# A minibinder interface on 4a-hydroxytetrahydrobiopterin dehydratase

A glutamate projecting from a helix marked the site on the target, 4a-hydroxytetrahydrobiopterin dehydratase from Planctomycetota. The starting design, an 83-residue minibinder, surrounded it with charged, polar and nonpolar side chains. All structures and binding effects described here came from computation rather than measurement.

Target sequence: MNAPHAKDLRTKQCVPCEGGVPRYTMPQVVEQLKEFPDWQVVENGSRIYRHWVFHDFCSAFSFIGTVAELAEQEQHHPDFHLTRYRHVRIELYTHAVDGLSENDFILAAKIDAAVLNE

Starting design: MKEEMDELERILSELDAQKSYSFMGIMMVKMRVSLELLRLVRIANKEEKRRLKRIYLEQKRVGEKAFKAIGGGKMYFPKLNFN

Predicted starting complex, target first:
């Protein structure tokens, strides 16, 4: 119902999960994904992913580097898949809750901003 | 803060002056500069953010120039908030 907008999530900072963070329910994931039309939910509501195809290896690797920079800043690290030299899949989940948390959507918002850029 | 911004400008100036590039060399500078910019923007005042924005734009210019020189396509950068 009160899912934050992607532009607001983009300005937030991920929080450490060791002290417990709320796990999103499937209805909450569905509502939040309205702000993330290029991301899809998988693993029965426990992961989201997005896939890109870049012009070449260097562009794909540069993009992975940008995601790595954001992940390191936030201390929240996705799964990265680079296949066929220019296909990139990024999967987000929160290990501590065996599912999705706000951190996953914060990072998704920052990743999307890096692609859209300007 | 001034010292950190001076160093970033120096690093980018050195990359810009190079006559040839390696992919990993470009990526190492990009990561170092990007991480520092991400950190500094969070603690900067309004005046410092204006200079950090200029540094960020210079990172894009120099990085994209170097990337093109090695036959690379589009280079990607994190989006920073300078407001």
């Amino acid at each position: 119902m009160n899912a934050p907008h992607a532009k607001d999530l983009r300005t937030k900072q991920c929080v450490p999960c060791e002290g417990g963070v709320p796990r999103y329910t499937m209805p909450q994931v569905v509502e939040q994904l309205k702000e993330f039309p290029d991301w899809q939910v998988v693993e029965n509501g426990s992961r989201i992913y997005r896939h890109w195809v870049f012009h070449d290896f260097c562009s794909a690797f540069s993009f992975i580097g940008t995601v790595a920079e954001l992940a390191e800043q936030e201390q929240h690290h996705p799964d990265f898949h680079l296949t066929r030299y220019r296909h990139v899949r990024i999967e987000l989940y929160t290990h501590a809750v065996d599912g999705l948390s706000e951190n996953d959507f914060i990072l998704a918002a920052k990743i999307d901003a890096a692609v859209l850029n300007e | 803060m001034k010292e950190e911004m001076d160093e970033l400008e120096r690093i980018l100036s050195e990359l810009d002056a190079q006559k040839s590039y390696s992919f990993m060399g470009i990526m190492m500078v990009k990561m170092r500069v990007s991480l520092e910019l991400l950190r500094l923007v969070r603690i900067a005042n309004k005046e410092e953010k204006r200079r950090l924005k200029r540094i960020y734009l210079e990172q894009k210019r120099v990085g994209e120039k170097a990337f093109k020189a090695i036959g690379g396509g589009k280079m990607y950068f994190p989006k920073l908030n300078f407001n």

The binder's second helix lay against the target helix bearing that glutamate, E69, while its third helix and C-terminal loop met the adjoining surface. Each trial made substitutions in the working design, the best binder up to that point, and was compared with it.

## The ends of the second helix and the C-terminal loop

Trial 1 combined R42->K and M75->F. Binder R42 had rested against target Q13 and Q73 and formed a salt bridge with target E74, close to the like charge of target K110. Binder M75 had only grazed target S62. The pair came out behind in the prediction and was dropped. No reliable bound arrangement emerged, and the loss could not be assigned to either substitution.

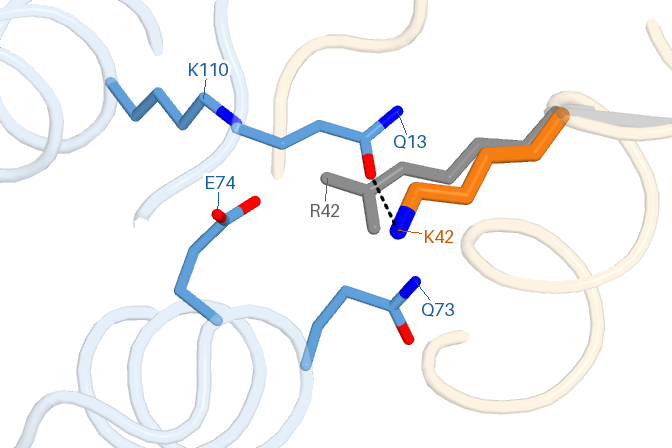
R42->K beside target Q13, Q73, E74 and K110, with the old side chain in gray, the new one in orange and target residues in blue. These views use one predicted model apiece and draw its polar contacts as dashes; the discussion ignores those that don't recur across predictions.

Trial 2 made F77->W in the loop, where the backbone had hydrogen-bonded to target T66. The modelled interaction got weaker, so F77 stayed. The tryptophan made only glancing contact with target T66, A114 and N117, and binder F67 lost its packing against target S62. The larger ring may have shifted the loop out of position for its backbone bond.

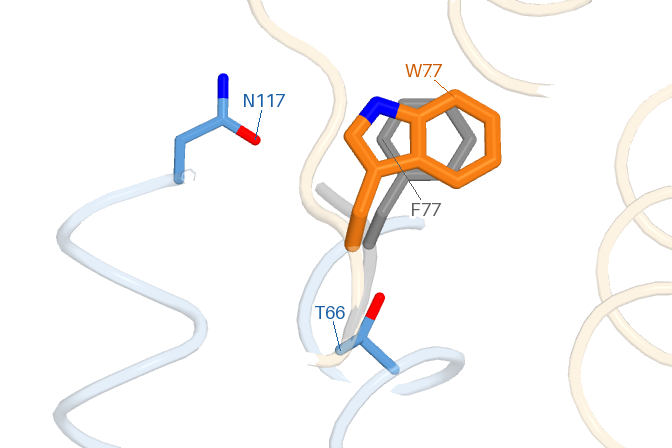
F77->W with target T66 and N117.

Trial 3 paired F23->S with R39->K. Binder F23 had packed against target C58 and F61, whereas R39 had just brushed target Q73. The combination was predicted to be severely damaging and was discarded. The binder could not be placed with confidence. Loss of nonpolar packing at position 23 was a plausible cause, although the trial did not separate the substitutions.

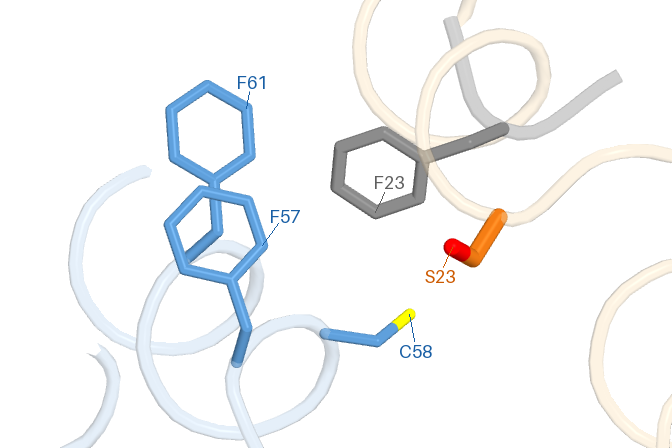
F23->S with target F57, C58 and F61.

Trial 4 introduced G72->K at a loop glycine that had lightly touched target D56 and C58. It was predicted to be tolerated, with essentially no change, and was not adopted. The lysine lay against target C58, a contact perhaps offset by the cost of restraining a long, flexible side chain.

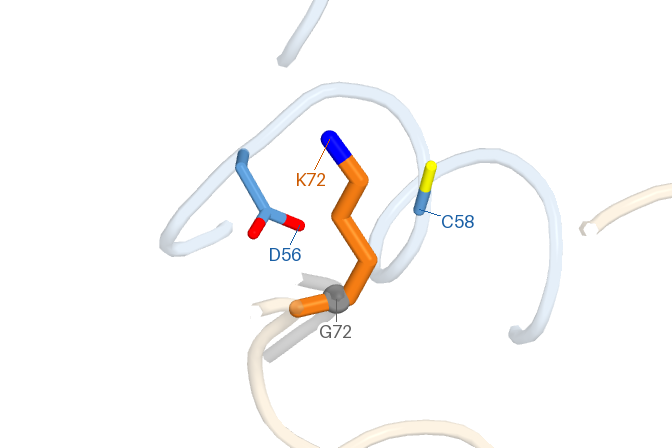
G72->K with target D56 and C58.

Trial 5 made F23->L, replacing the ring that had sat against target C58 and F61. The modelled interaction got stronger, and the variant became the working design. Binder L23 packed against target F57 and C58, binder M24 now met target F61, and binder K79 gained a salt bridge with target E118. A smaller but still hydrophobic side chain probably let the helix settle better onto this nonpolar patch.

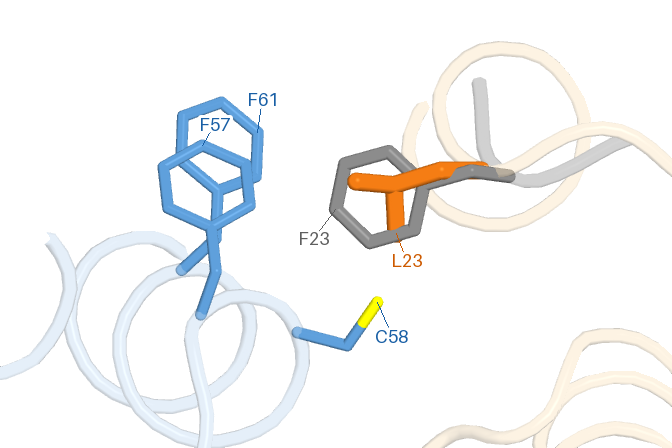
F23->L with target F57, C58 and F61.

## The helical face and its flanking residues

Trial 6 tested K30->Y. Binder K30 had formed a hydrogen bond with target T66 and a salt bridge with target E69. The variant came out far behind in the prediction and was set aside. It had no dependable pose, but tyrosine lacks the charge to pair with glutamate, and its ring may have fitted poorly between the helices.

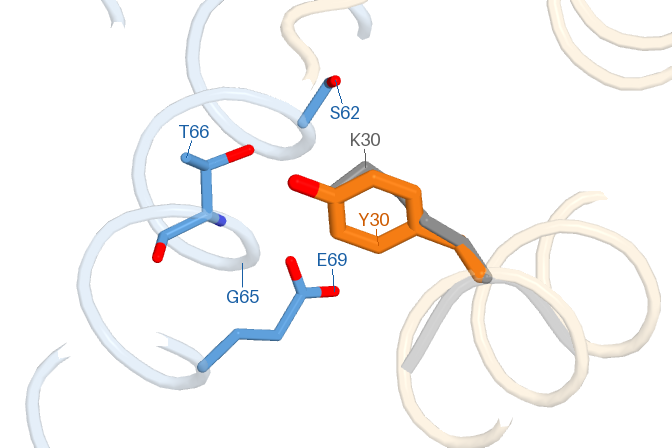
K30->Y laid onto the earlier design's pose, with target S62, G65, T66 and E69.

Trial 7 combined L23->I and F67->N. Binder L23 had contacted target F57 and C58, and F67, on the binder's third helix, had covered target C58, S59 and S62. The modelled interaction got much weaker, and neither substitution was kept. The binder's placement was uncertain. Branching near the backbone at position 23, loss of the aromatic surface at 67, or both could have disturbed the packing around target C58.

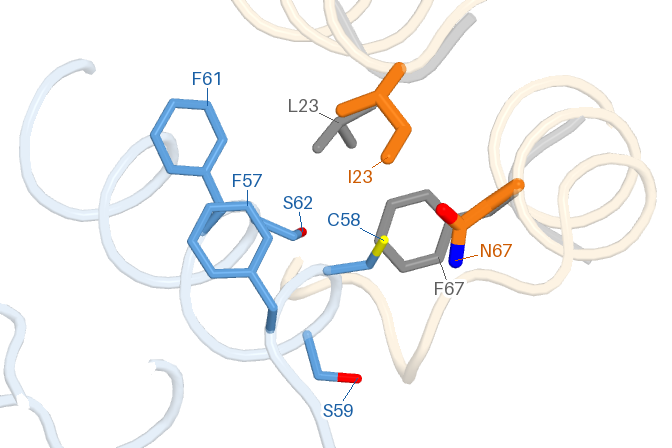
L23->I and F67->N overlaid on the earlier design's pose, with target F57, C58, S59, F61 and S62.

Trial 8 made M27->Y, where the methionine had lain against target F61 and S62. This was predicted to be highly damaging, and M27 was retained. No convincing complex was obtained. A flexible, unbranched chain may have suited a space that could not accept a rigid ring.

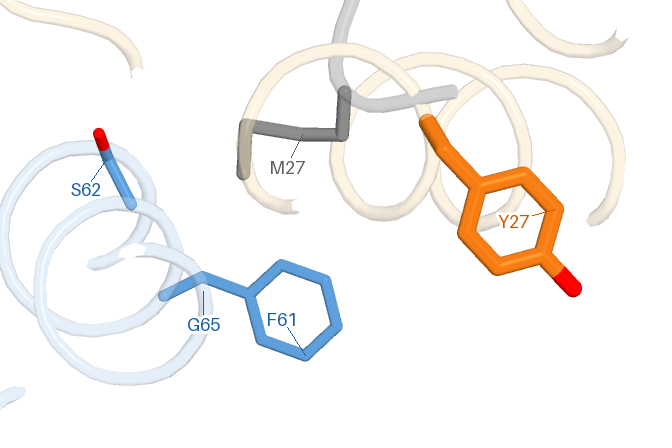
M27->Y with target F61, S62 and G65.

Trial 9 introduced M75->I at the loop position that had skimmed target S62. It came out ahead in the prediction and was carried forward. The isoleucine touched target S62 just as lightly, but neighbouring binder Y76 gained packing against target S59, while the salt bridge between binder K79 and target E118 disappeared. The benefit may have been indirect, with the branched side chain restricting the loop to a favorable shape.

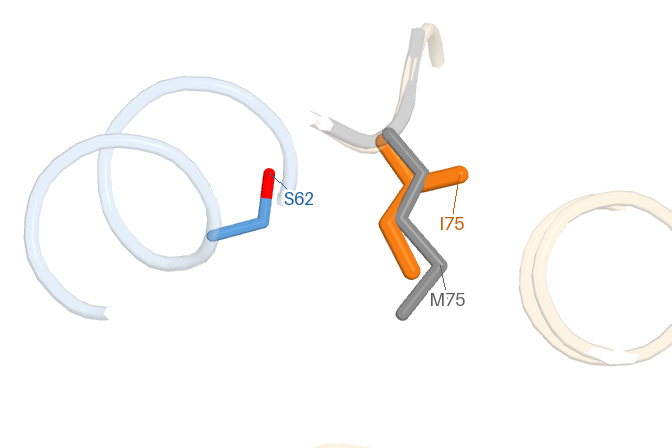
M75->I with target S62.

Trial 10 tested K30->R, preserving the positive charge of the residue that had bonded to target T66 and E69. The modelled interaction became far weaker, so the lysine remained. The variant could not be positioned reliably. Together with the tyrosine result, this suggested that charge alone was insufficient and that the site suited lysine's reach and compact amino group.

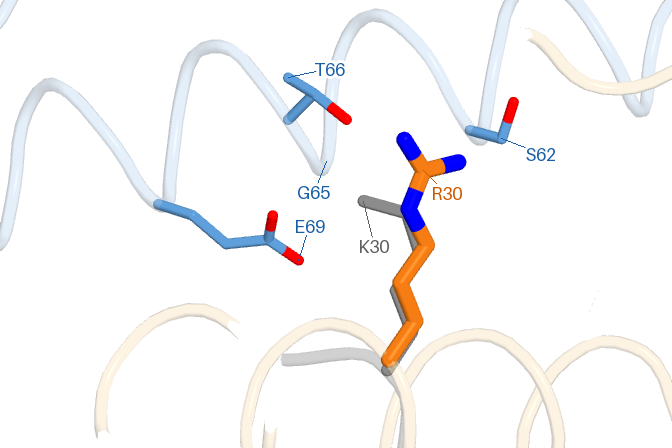
K30->R superimposed on the earlier design's pose, with target S62, G65, T66 and E69.

Trial 11 made R42->N, replacing the arginine that had packed against target Q13 and Q73 and paired with target E74. The substitution was predicted to be damaging and was not kept. Asparagine scarcely reached the two glutamines, the salt bridge was gone, and binder L38 lost its backbone hydrogen bond with target Q73. Arginine's length and charge apparently outweighed any repulsion from target K110.

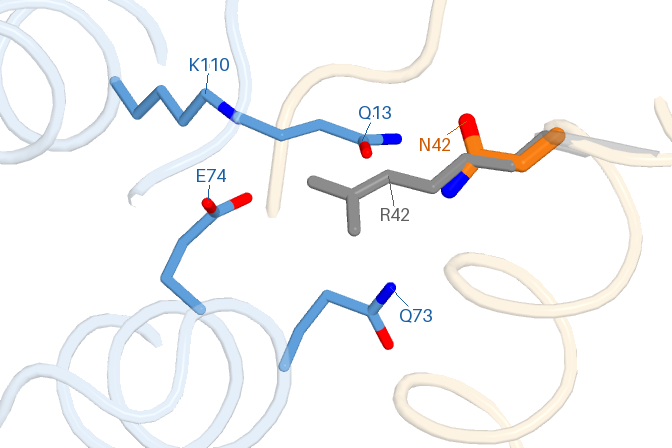
R42->N with target Q13, Q73, E74 and K110.

Trial 12 introduced M31->I at a residue that had leaned on target E69. The variant fell far behind in the prediction, leaving the working design unchanged. There was no trustworthy pose to inspect. Isoleucine is shorter than methionine and bulkier near the backbone, which may have hindered close approach of the helices.

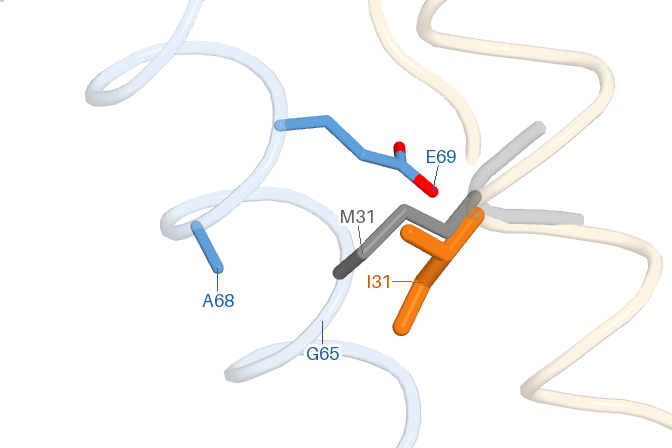
M31->I with target G65, A68 and E69.

## The C-terminal loop and the middle of the second helix

Trial 13 tested Y76->W. Binder Y76 had nestled against target F54, S59, F63 and V115, with backbone hydrogen bonds to target S62 and T66. The change was predicted to be severely damaging, and the tyrosine stayed. No well-defined binding mode emerged. Tryptophan was probably too large for this recess, and displacing it could also have broken the backbone bonds.

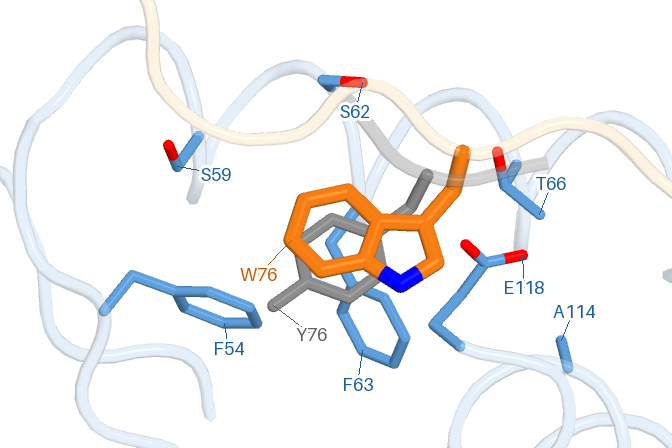
Y76->W with target F54, S59, S62, F63, T66, A114 and E118.

Trial 14 paired S34->H with K74->N. Binder S34 had touched and hydrogen-bonded to target E69, and binder K74 had made a backbone hydrogen bond with target S59. The modelled interaction got much weaker, and both substitutions were dropped. The bound arrangement was unresolved. Histidine might have crowded target E69, or asparagine might have reshaped the loop, but their effects could not be separated.

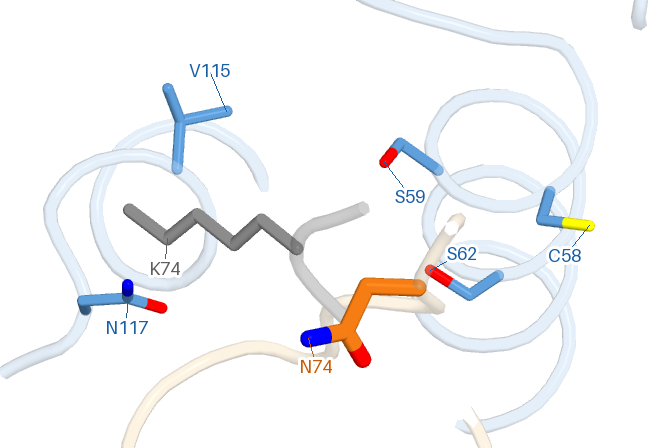
K74->N laid onto the earlier design's pose, with target C58, S59, S62, V115 and N117.

Trial 15 made K79->V. The lysine had packed against target A113 and E118 while lying near the positive charge of target R10. The substitution was predicted to be advantageous and entered the working design. Valine kept the contact with target A113 and likely relieved the repulsion. Because the salt bridge to target E118 had already gone in trial 9, removing the charge may have cost little.

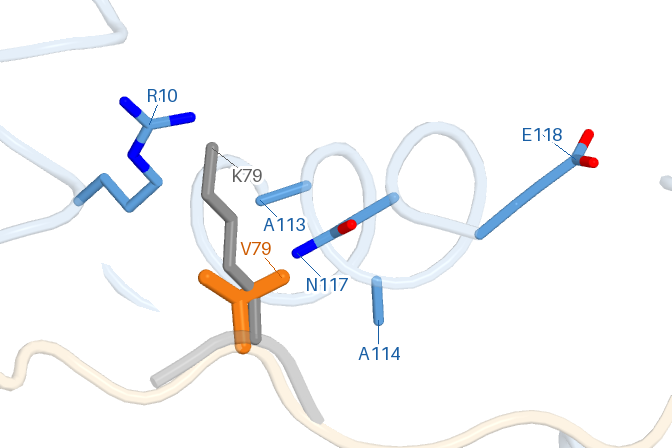
K79->V with target R10, A113, A114, N117 and E118.

Trial 16 combined M28->K and G72->A. Binder M28 had made no consistent contact with the target, and binder G72 had only brushed target D56 and C58. The pair came out ahead in the prediction, and both were kept. Binder A72 packed against target C58, while K28 still had no regular partner. Alanine may have added packing and steadied the loop without the flexible chain of the lysine tried there earlier, and position 28 may have suited a polar residue. Neither substitution could be credited alone.

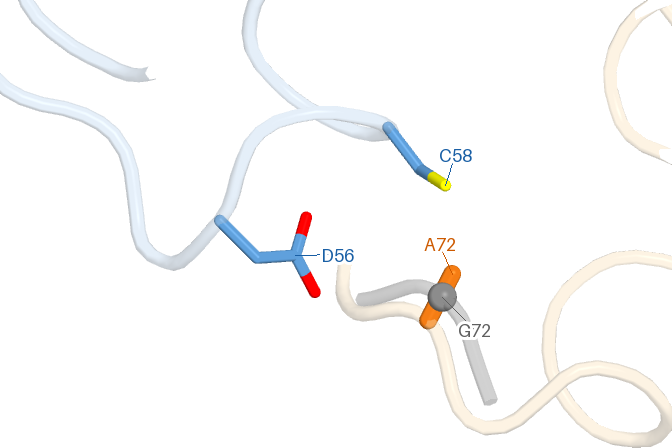
G72->A with target D56 and C58.

## The whole interface

The design from trial 16 was the best overall and came out far ahead of the start in the prediction, with a confidently modelled interface. It carried F23->L, M28->K, G72->A, M75->I and K79->V.

Final design: MKEEMDELERILSELDAQKSYSLMGIMKVKMRVSLELLRLVRIANKEEKRRLKRIYLEQKRVGEKAFKAIGAGKIYFPVLNFN

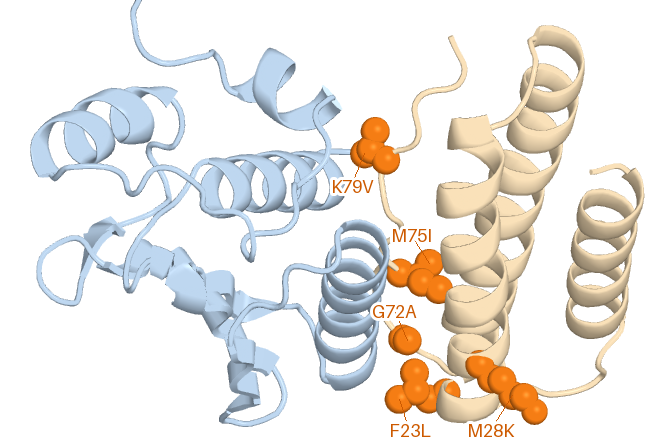
The final complex, with the target in pale blue, the binder in pale orange and side chains that differ from the start as orange spheres.

For this target, the predictions favored a closely fitted set of binder residues around target E69: lysine at 30 for the salt bridge, flexible methionine at 31, and a small hydrogen-bonding serine at 34, though the last was changed only in a pair. Arginine at binder position 42 supplied the reach and charge to meet target E74. Over the nonpolar patch of target F57, C58 and F61, the predictions favored leucine at 23 and methionine at 27, accompanied by binder M24 and F67.

In the binder's loop, they favored tyrosine at 76 and phenylalanine at 77, with their backbone bonds to the target helix intact, along with branched isoleucine at 75 and uncharged valine at 79 near target R10. Alanine at 72 was favored together with lysine at 28. The predictions argued against larger aromatic side chains at binder positions 27, 30, 76 and 77, a short neutral residue at 42, and even the seemingly conservative K30->R and M31->I beside target E69.